Student: The target is a bacterial YgiT-type zinc finger domain-containing protein: MTCDLCGSPVKEQMVTYTIQLGDKLVVVEHVPAKVCIQCGERLYSPDTVERLQKTVWEQRSPARMLQTPVFDFAAK

The starting antibody Fv is: VH: QVQLVQSGAEVKKPGASVKVSCKASGYTFALYAINWVRQAPGQGLEWMGDIMPGDDSTQYDKKFQGRVTMTRDTSISTAYMELSRLRSDDTAVYYCARRFFLDRRYYGMDVWGQGTTVTVSS VL: DIQMTQSPSFLSASVGDRVTITCRASQGIIFYLAWYQQKPEKAPKRLIYAASSLESGVPSRFSGSGSGTEFTLTISSLQPEDFATYYCQQSYNTPYTFGQGTKLEIK

Backbone model:
């Protein structure tokens, strides 16, 4: 299986999906994806995206909470 | 199972408005964008715009800007497209179709309604 | 706006033939392209997403390829049920424009 962008091999693996929704950062671990080993482009199956949407929208019973530092690029 | 069912055919006079409904079933309606696409007789597909989950933000093709309004009512799993100031060249089949809100560039539109024929004539 | 141009507009072929439909974008769209099949008086059906990813339940004789501005849909061995009109659609930027369509007729 090869990457449509660069022709390099694609590897099925578990990835961490991260999305910002307003002022929240939501992290979904162990998401199955096809990942290009050269360029890092990820492709999720439609079934995976459907599950991601539900998980991200409902946010039921998170496994844990993360504290994430925020920096202002303009600060000196 | 997963389906989108649209309202019935409409016949309108020039200058009128039409509002087409699109009722979803078999999935969590609030999680998906709804796109509207039309097809004039014997012609190709034309993307009109979409409405996104969450804040109900909309994007319209400039061809329809000012004449089209896309809305939804998540309590009854229904999307609406209203086109005003109709002309004869608005005669078409109007489709609704769902689309993921996440990574929305990748996937196109996976489930389509059956289409609603709108005829605009004197 | 991104213009999508399909060729050919009409294609006549025999059962068993290999057919190729091309789609050209007026600017780079990476691989954000879908292919749809539409039979008369029916809604379109997605065949391929992300240029080359085959939709579940679509026969393996269908394949897509390309990136940037040039894309192809290939049917490796044409079947009678493949008589339809085929559309590409870019999903890179709004408006999400379609190609003008390719009508495939079986000889």

All structures here are predicted, and the binding outcomes are computed from their interfaces rather than measured.

What does the first trial, H:Y107R, do?

Tutor: H: and L: mark the binder's heavy and light chains, each numbered sequentially; unprefixed residues are the target's. In CDR-H3, H:Y107 hydrogen-bonds to the Y44 backbone and rests against V49. Arginine is predicted to impair binding. It yields no reliable pose, but a flexible, charged side chain probably replaces the ring poorly beside valine.

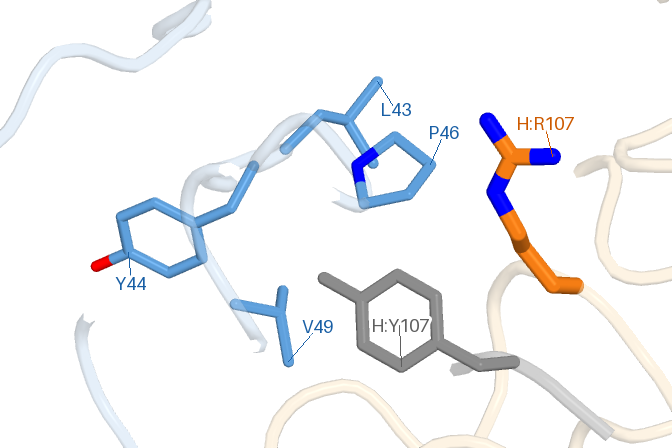
H:Y107R, with the old side chain gray, the new one orange, and target residues L43, Y44, P46 and V49 blue. Each close-up shows one of several predicted models, with close polar atoms joined by dashes; the text follows the consensus of the predictions, so the two can differ.

Student: What about H:F100L, in the same loop?

Tutor: H:F100 lies against P46, V49, E50 and Q53 on a target helix. The variant scores below the parent sequence, meaning the best design so far. Its placement is uncertain, though leucine, while still hydrophobic, may cover less of the helix.

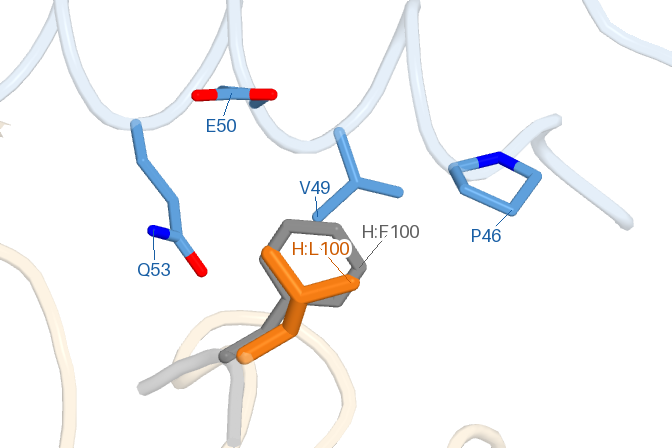
H:F100L beside target residues P46, V49, E50 and Q53.

Student: And H:F100H, which offers that helix a different ring?

Tutor: Histidine is predicted to impair binding too, with no dependable pose to inspect. Its smaller, more polar ring probably suits the nonpolar P46 and V49 less well.

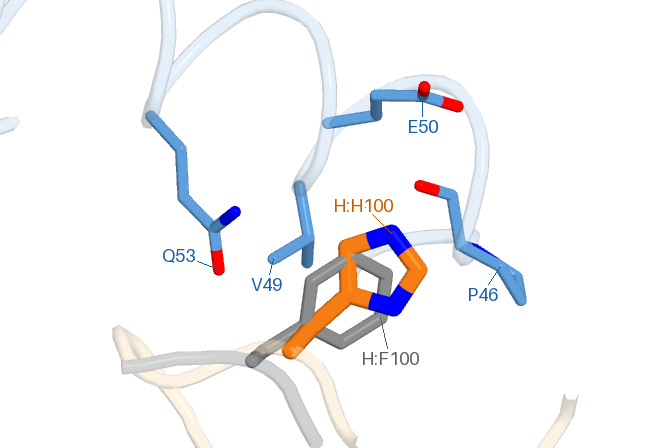
H:F100H with target residues P46, V49, E50 and Q53.

Student: How does H:F100T fare at that patch?

Tutor: It scores below the parent sequence. The new contacts are unresolved, but threonine is short and polar, and probably cannot span the surface that phenylalanine covers.

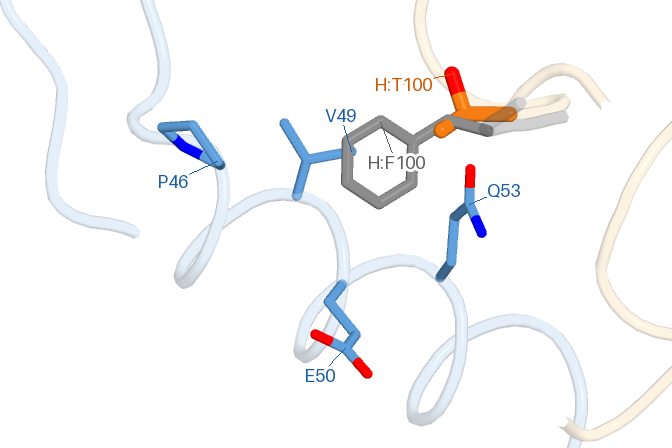
H:F100T near target residues P46, V49, E50 and Q53.

Student: What happens with L:S52H in CDR-L2?

Tutor: L:S52 hydrogen-bonds to D4, in a target loop. Predicted binding is about unchanged, so serine stays. Histidine keeps the bond and adds packing against D4, which suggests that either polar side chain serves and the extra contact is worth little.

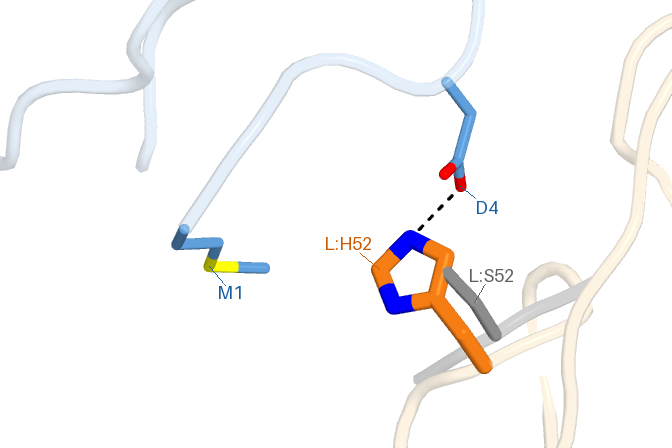
L:S52H with target residues M1 and D4.

Student: Suppose the ring against P46, V49, E50 and Q53 grows, with H:F100W?

Tutor: That substitution is predicted to impair binding. No trustworthy pose emerges, so it is only an inference that the larger indole fits badly against the helix.

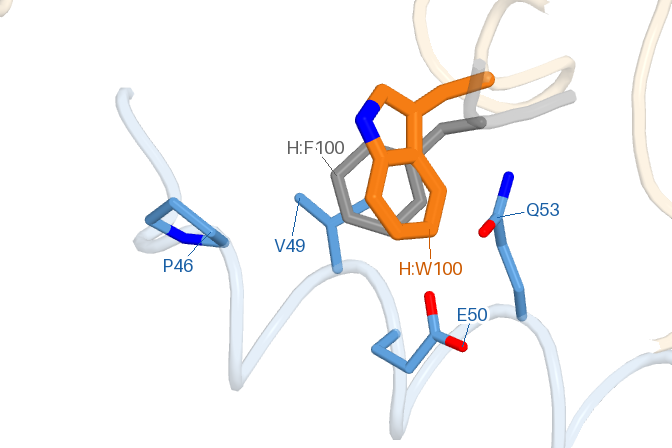
H:F100W alongside target residues P46, V49, E50 and Q53.

Student: What does H:Y32V do in CDR-H1?

Tutor: H:Y32 only grazes E50 and Q53. Valine scores below the parent sequence, and the complex cannot be placed reliably. Such faint contacts don't explain the loss; perhaps tyrosine supports the neighbouring binder loops.

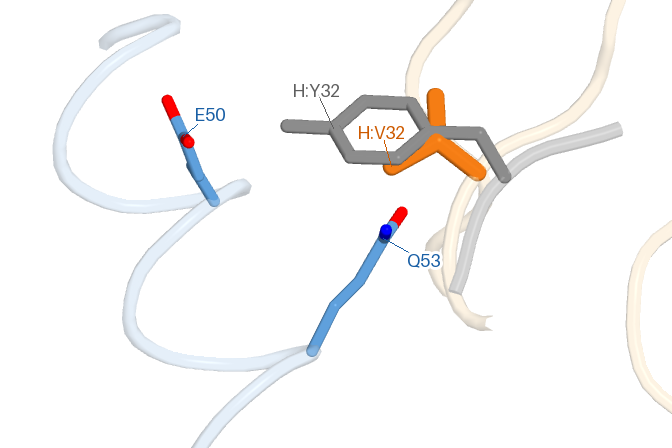
H:Y32V with target residues E50 and Q53.

Student: And H:F100P, replacing the ring on the helix with proline?

Tutor: Proline is predicted to impair binding. The resulting geometry is unclear, but it removes the aromatic surface and restricts the backbone, either of which could disturb CDR-H3.

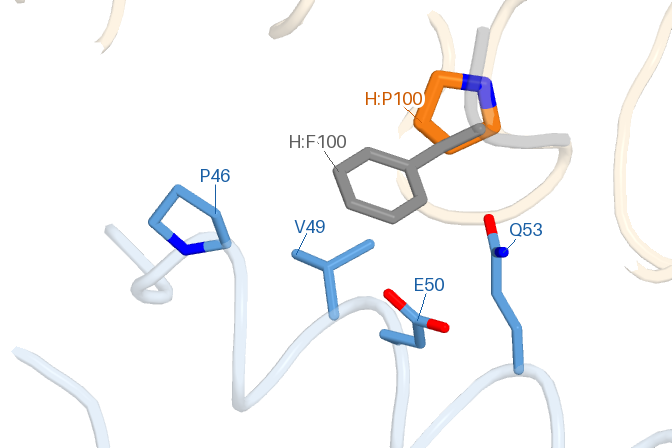
H:F100P and target residues P46, V49, E50 and Q53.

Student: How about L:F31R in CDR-L1?

Tutor: L:F31 sits against L5 and E41. Arginine is predicted to improve binding and joins the parent sequence. It packs against D4 and forms a salt bridge with it, so a positive charge plausibly suits this acidic region. Elsewhere, L:A50 gains contact with L43, while H:Y106 loses its hydrogen bond to the R42 backbone.

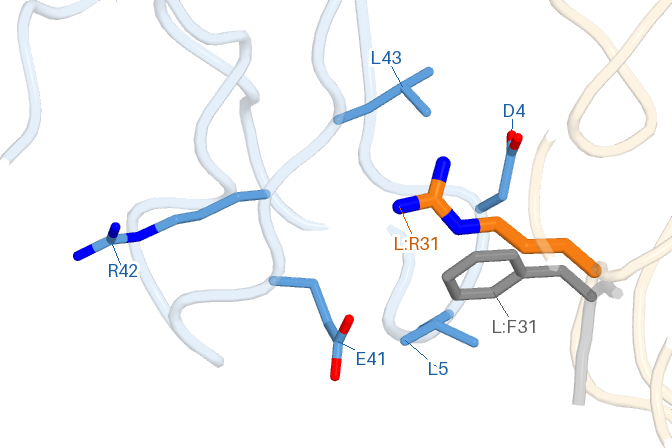
L:F31R among target residues D4, L5, E41, R42 and L43.

Student: What if H:F100Y adds a hydroxyl to the ring touching P46, V49, E50 and Q53?

Tutor: This scores below the new parent sequence. Tyrosine hydrogen-bonds to the P46 backbone and keeps the packing, except against E50. The new bond may not repay the cost of taking the hydroxyl out of water.

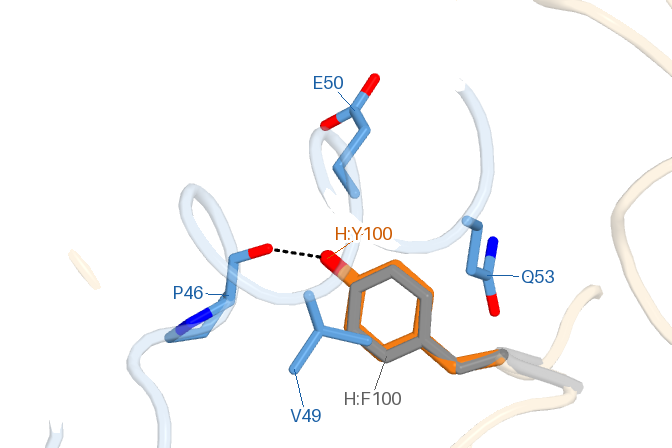
H:F100Y next to target residues P46, V49, E50 and Q53.

Student: And its neighbour, with H:F101L?

Tutor: H:F101 hydrogen-bonds through its backbone to Q53. Leucine is predicted to impair binding severely, leaving no credible pose. A backbone bond alone doesn't explain that, since leucine could make it too; the ring may help hold the loop in shape.

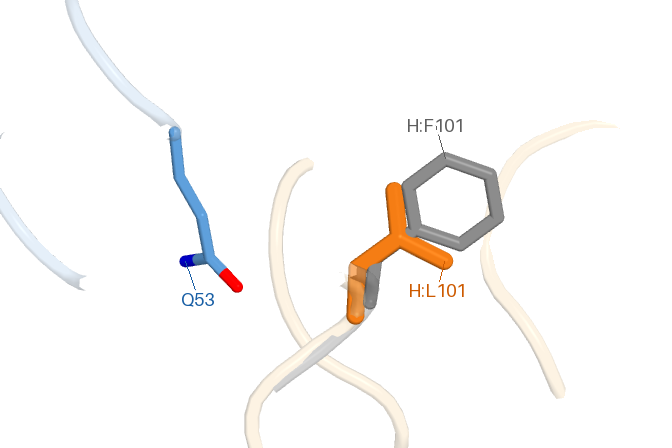
H:F101L with target residue Q53.

Student: What comes of H:D103E, also in CDR-H3?

Tutor: H:D103 touches Y44. Glutamate scores far above the parent sequence and is carried forward. It keeps that contact, and both packs against and hydrogen-bonds to Y17 on a target strand. The extra methylene probably lets the same charge reach a new partner. H:Y106 also regains its bond to the R42 backbone, and H:Y107 gains contact with P46.

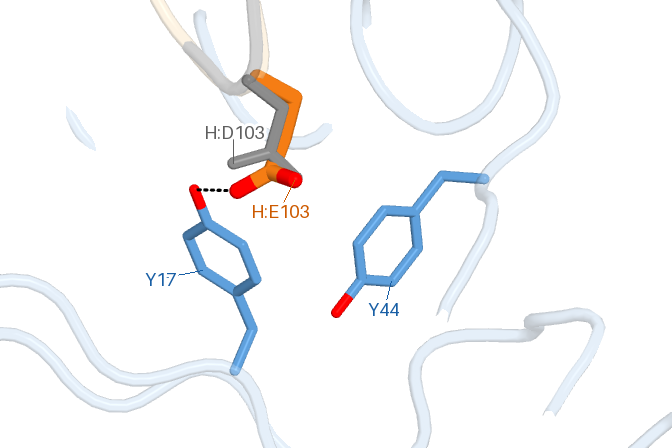
H:D103E with target residues Y17 and Y44.

Student: How does H:L31I in CDR-H1 compare?

Tutor: H:L31 leans on K54 and W57, and its backbone hydrogen-bonds to Q53. Isoleucine scores about level with the parent sequence, so leucine remains. Those contacts persist, with added packing against Q53, suggesting that the side chain's branching matters little.

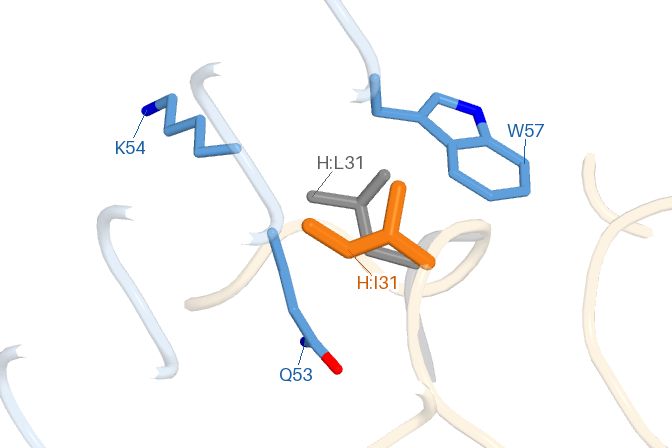
H:L31I beside target residues Q53, K54 and W57.

Student: What about H:Y32R, where tyrosine brushes E50 and Q53?

Tutor: It falls far below the parent sequence. Despite the acidic E50 nearby, no convincing arrangement appears. As with valine, losing the ring may deprive the binder's loops of support.

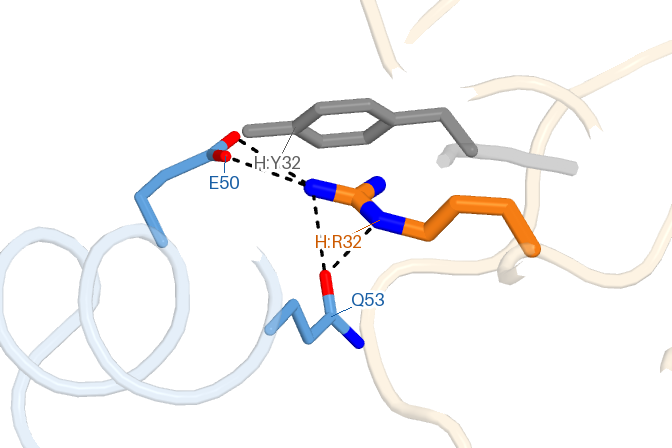
H:Y32R near target residues E50 and Q53.

Student: And H:L31T, replacing the leucine by Q53, K54 and W57?

Tutor: Predicted binding hardly moves, and leucine again stays. Threonine loses the K54 contact but retains W57 and the backbone bond to Q53. All three residues tried here share those interactions, which may be why they score alike.

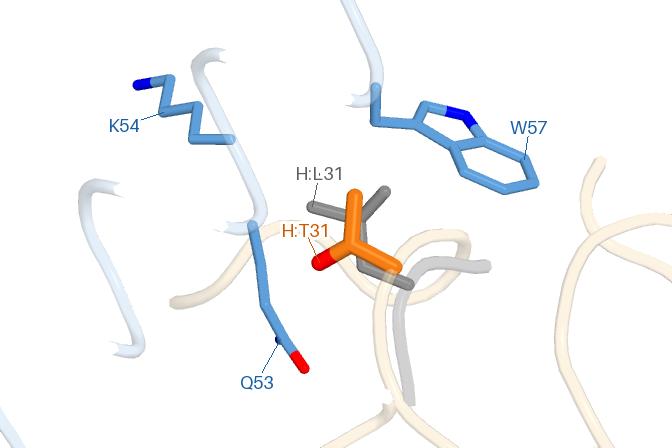
H:L31T with target residues Q53, K54 and W57.

Student: What does H:Y106R do in CDR-H3?

Tutor: H:Y106 hydrogen-bonds to E41 and the R42 backbone, and lies against L43. Arginine is predicted to impair binding greatly. It forms salt bridges with D4 and E41 and keeps the R42 bond, but L43 loses its packing with this position, H:Y107 and L:A50. A hydrogen bond from framework residue L:S67 to the D4 backbone also disappears. The charge pairs apparently cannot make up for those losses.

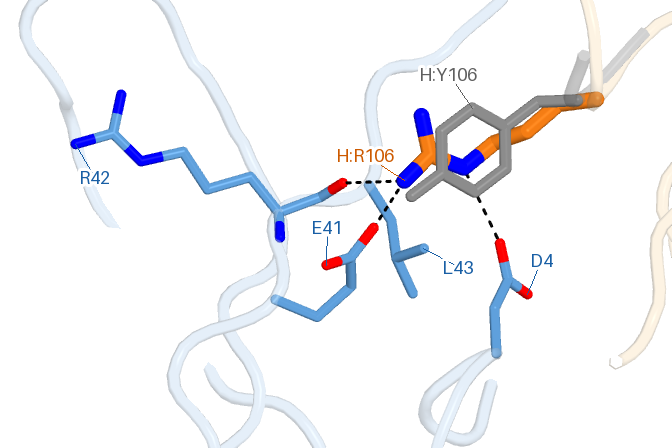
H:Y106R among target residues D4, E41, R42 and L43.

Student: How does L:I30S in CDR-L1 fare?

Tutor: L:I30 packs against the target's L5. Serine scores above the parent sequence and is kept. It has only a glancing contact with L5, but L:R31 now packs there. The smaller residue may give its neighbour room to settle.

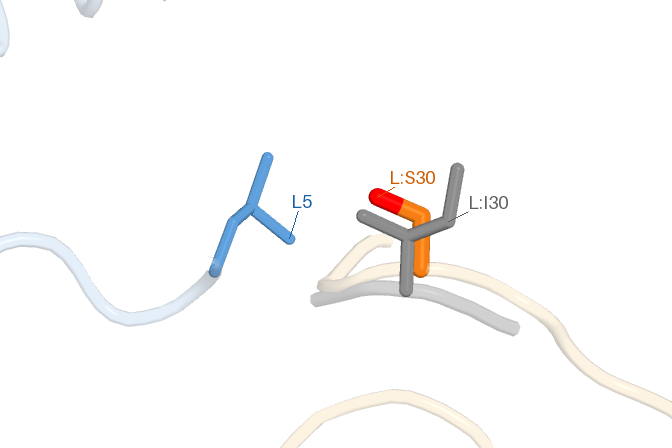
L:I30S with target residue L5.

Student: Which design ranks highest overall?

Tutor: The one carrying H:D103E, L:I30S and L:F31R: VH: QVQLVQSGAEVKKPGASVKVSCKASGYTFALYAINWVRQAPGQGLEWMGDIMPGDDSTQYDKKFQGRVTMTRDTSISTAYMELSRLRSDDTAVYYCARRFFLERRYYGMDVWGQGTTVTVSS VL: DIQMTQSPSFLSASVGDRVTITCRASQGISRYLAWYQQKPEKAPKRLIYAASSLESGVPSRFSGSGSGTEFTLTISSLQPEDFATYYCQQSYNTPYTFGQGTKLEIK

It scores far above the start, and its interface is predicted with moderate confidence.

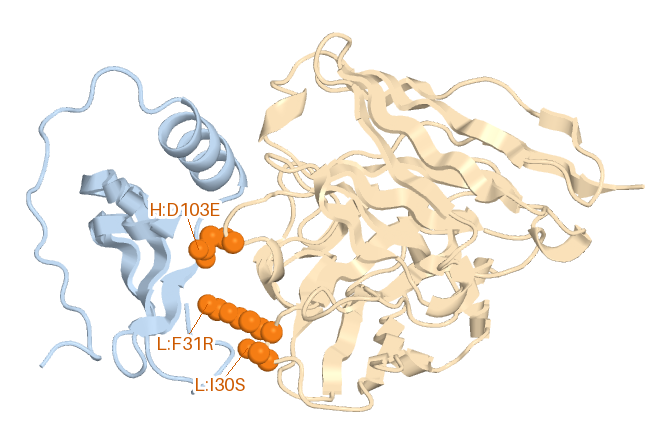
The final complex, with the target pale blue, the binder pale orange, and H:E103, L:S30 and L:R31 as orange spheres.

Student: So what does this target want from a binder?

Tutor: The predictions favor an interface carried by a largely aromatic CDR-H3. Phenylalanine at H:100 covers the helix and outranks every replacement tried. H:F101 meets L21, while H:Y106 and H:Y107 combine packing around L43 with hydrogen bonds to the target's backbone. H:L102, never varied, contacts Y17, I19, L52, Q53 and V56. At H:103, glutamate's reach to Y17 is preferred over the shorter aspartate.

Near D4 and L5, they favor arginine at L:31 beside a small serine at L:30. The final model shows that arginine packing without its earlier salt bridge, so charge may be only part of its value. H:31 and L:52 tolerate the alternatives tried.

The predictions argue against replacing the aromatics at H:32, H:100, H:101, H:106 and H:107, even where direct contact looks slight, and against trading the packing on L43 for salt bridges.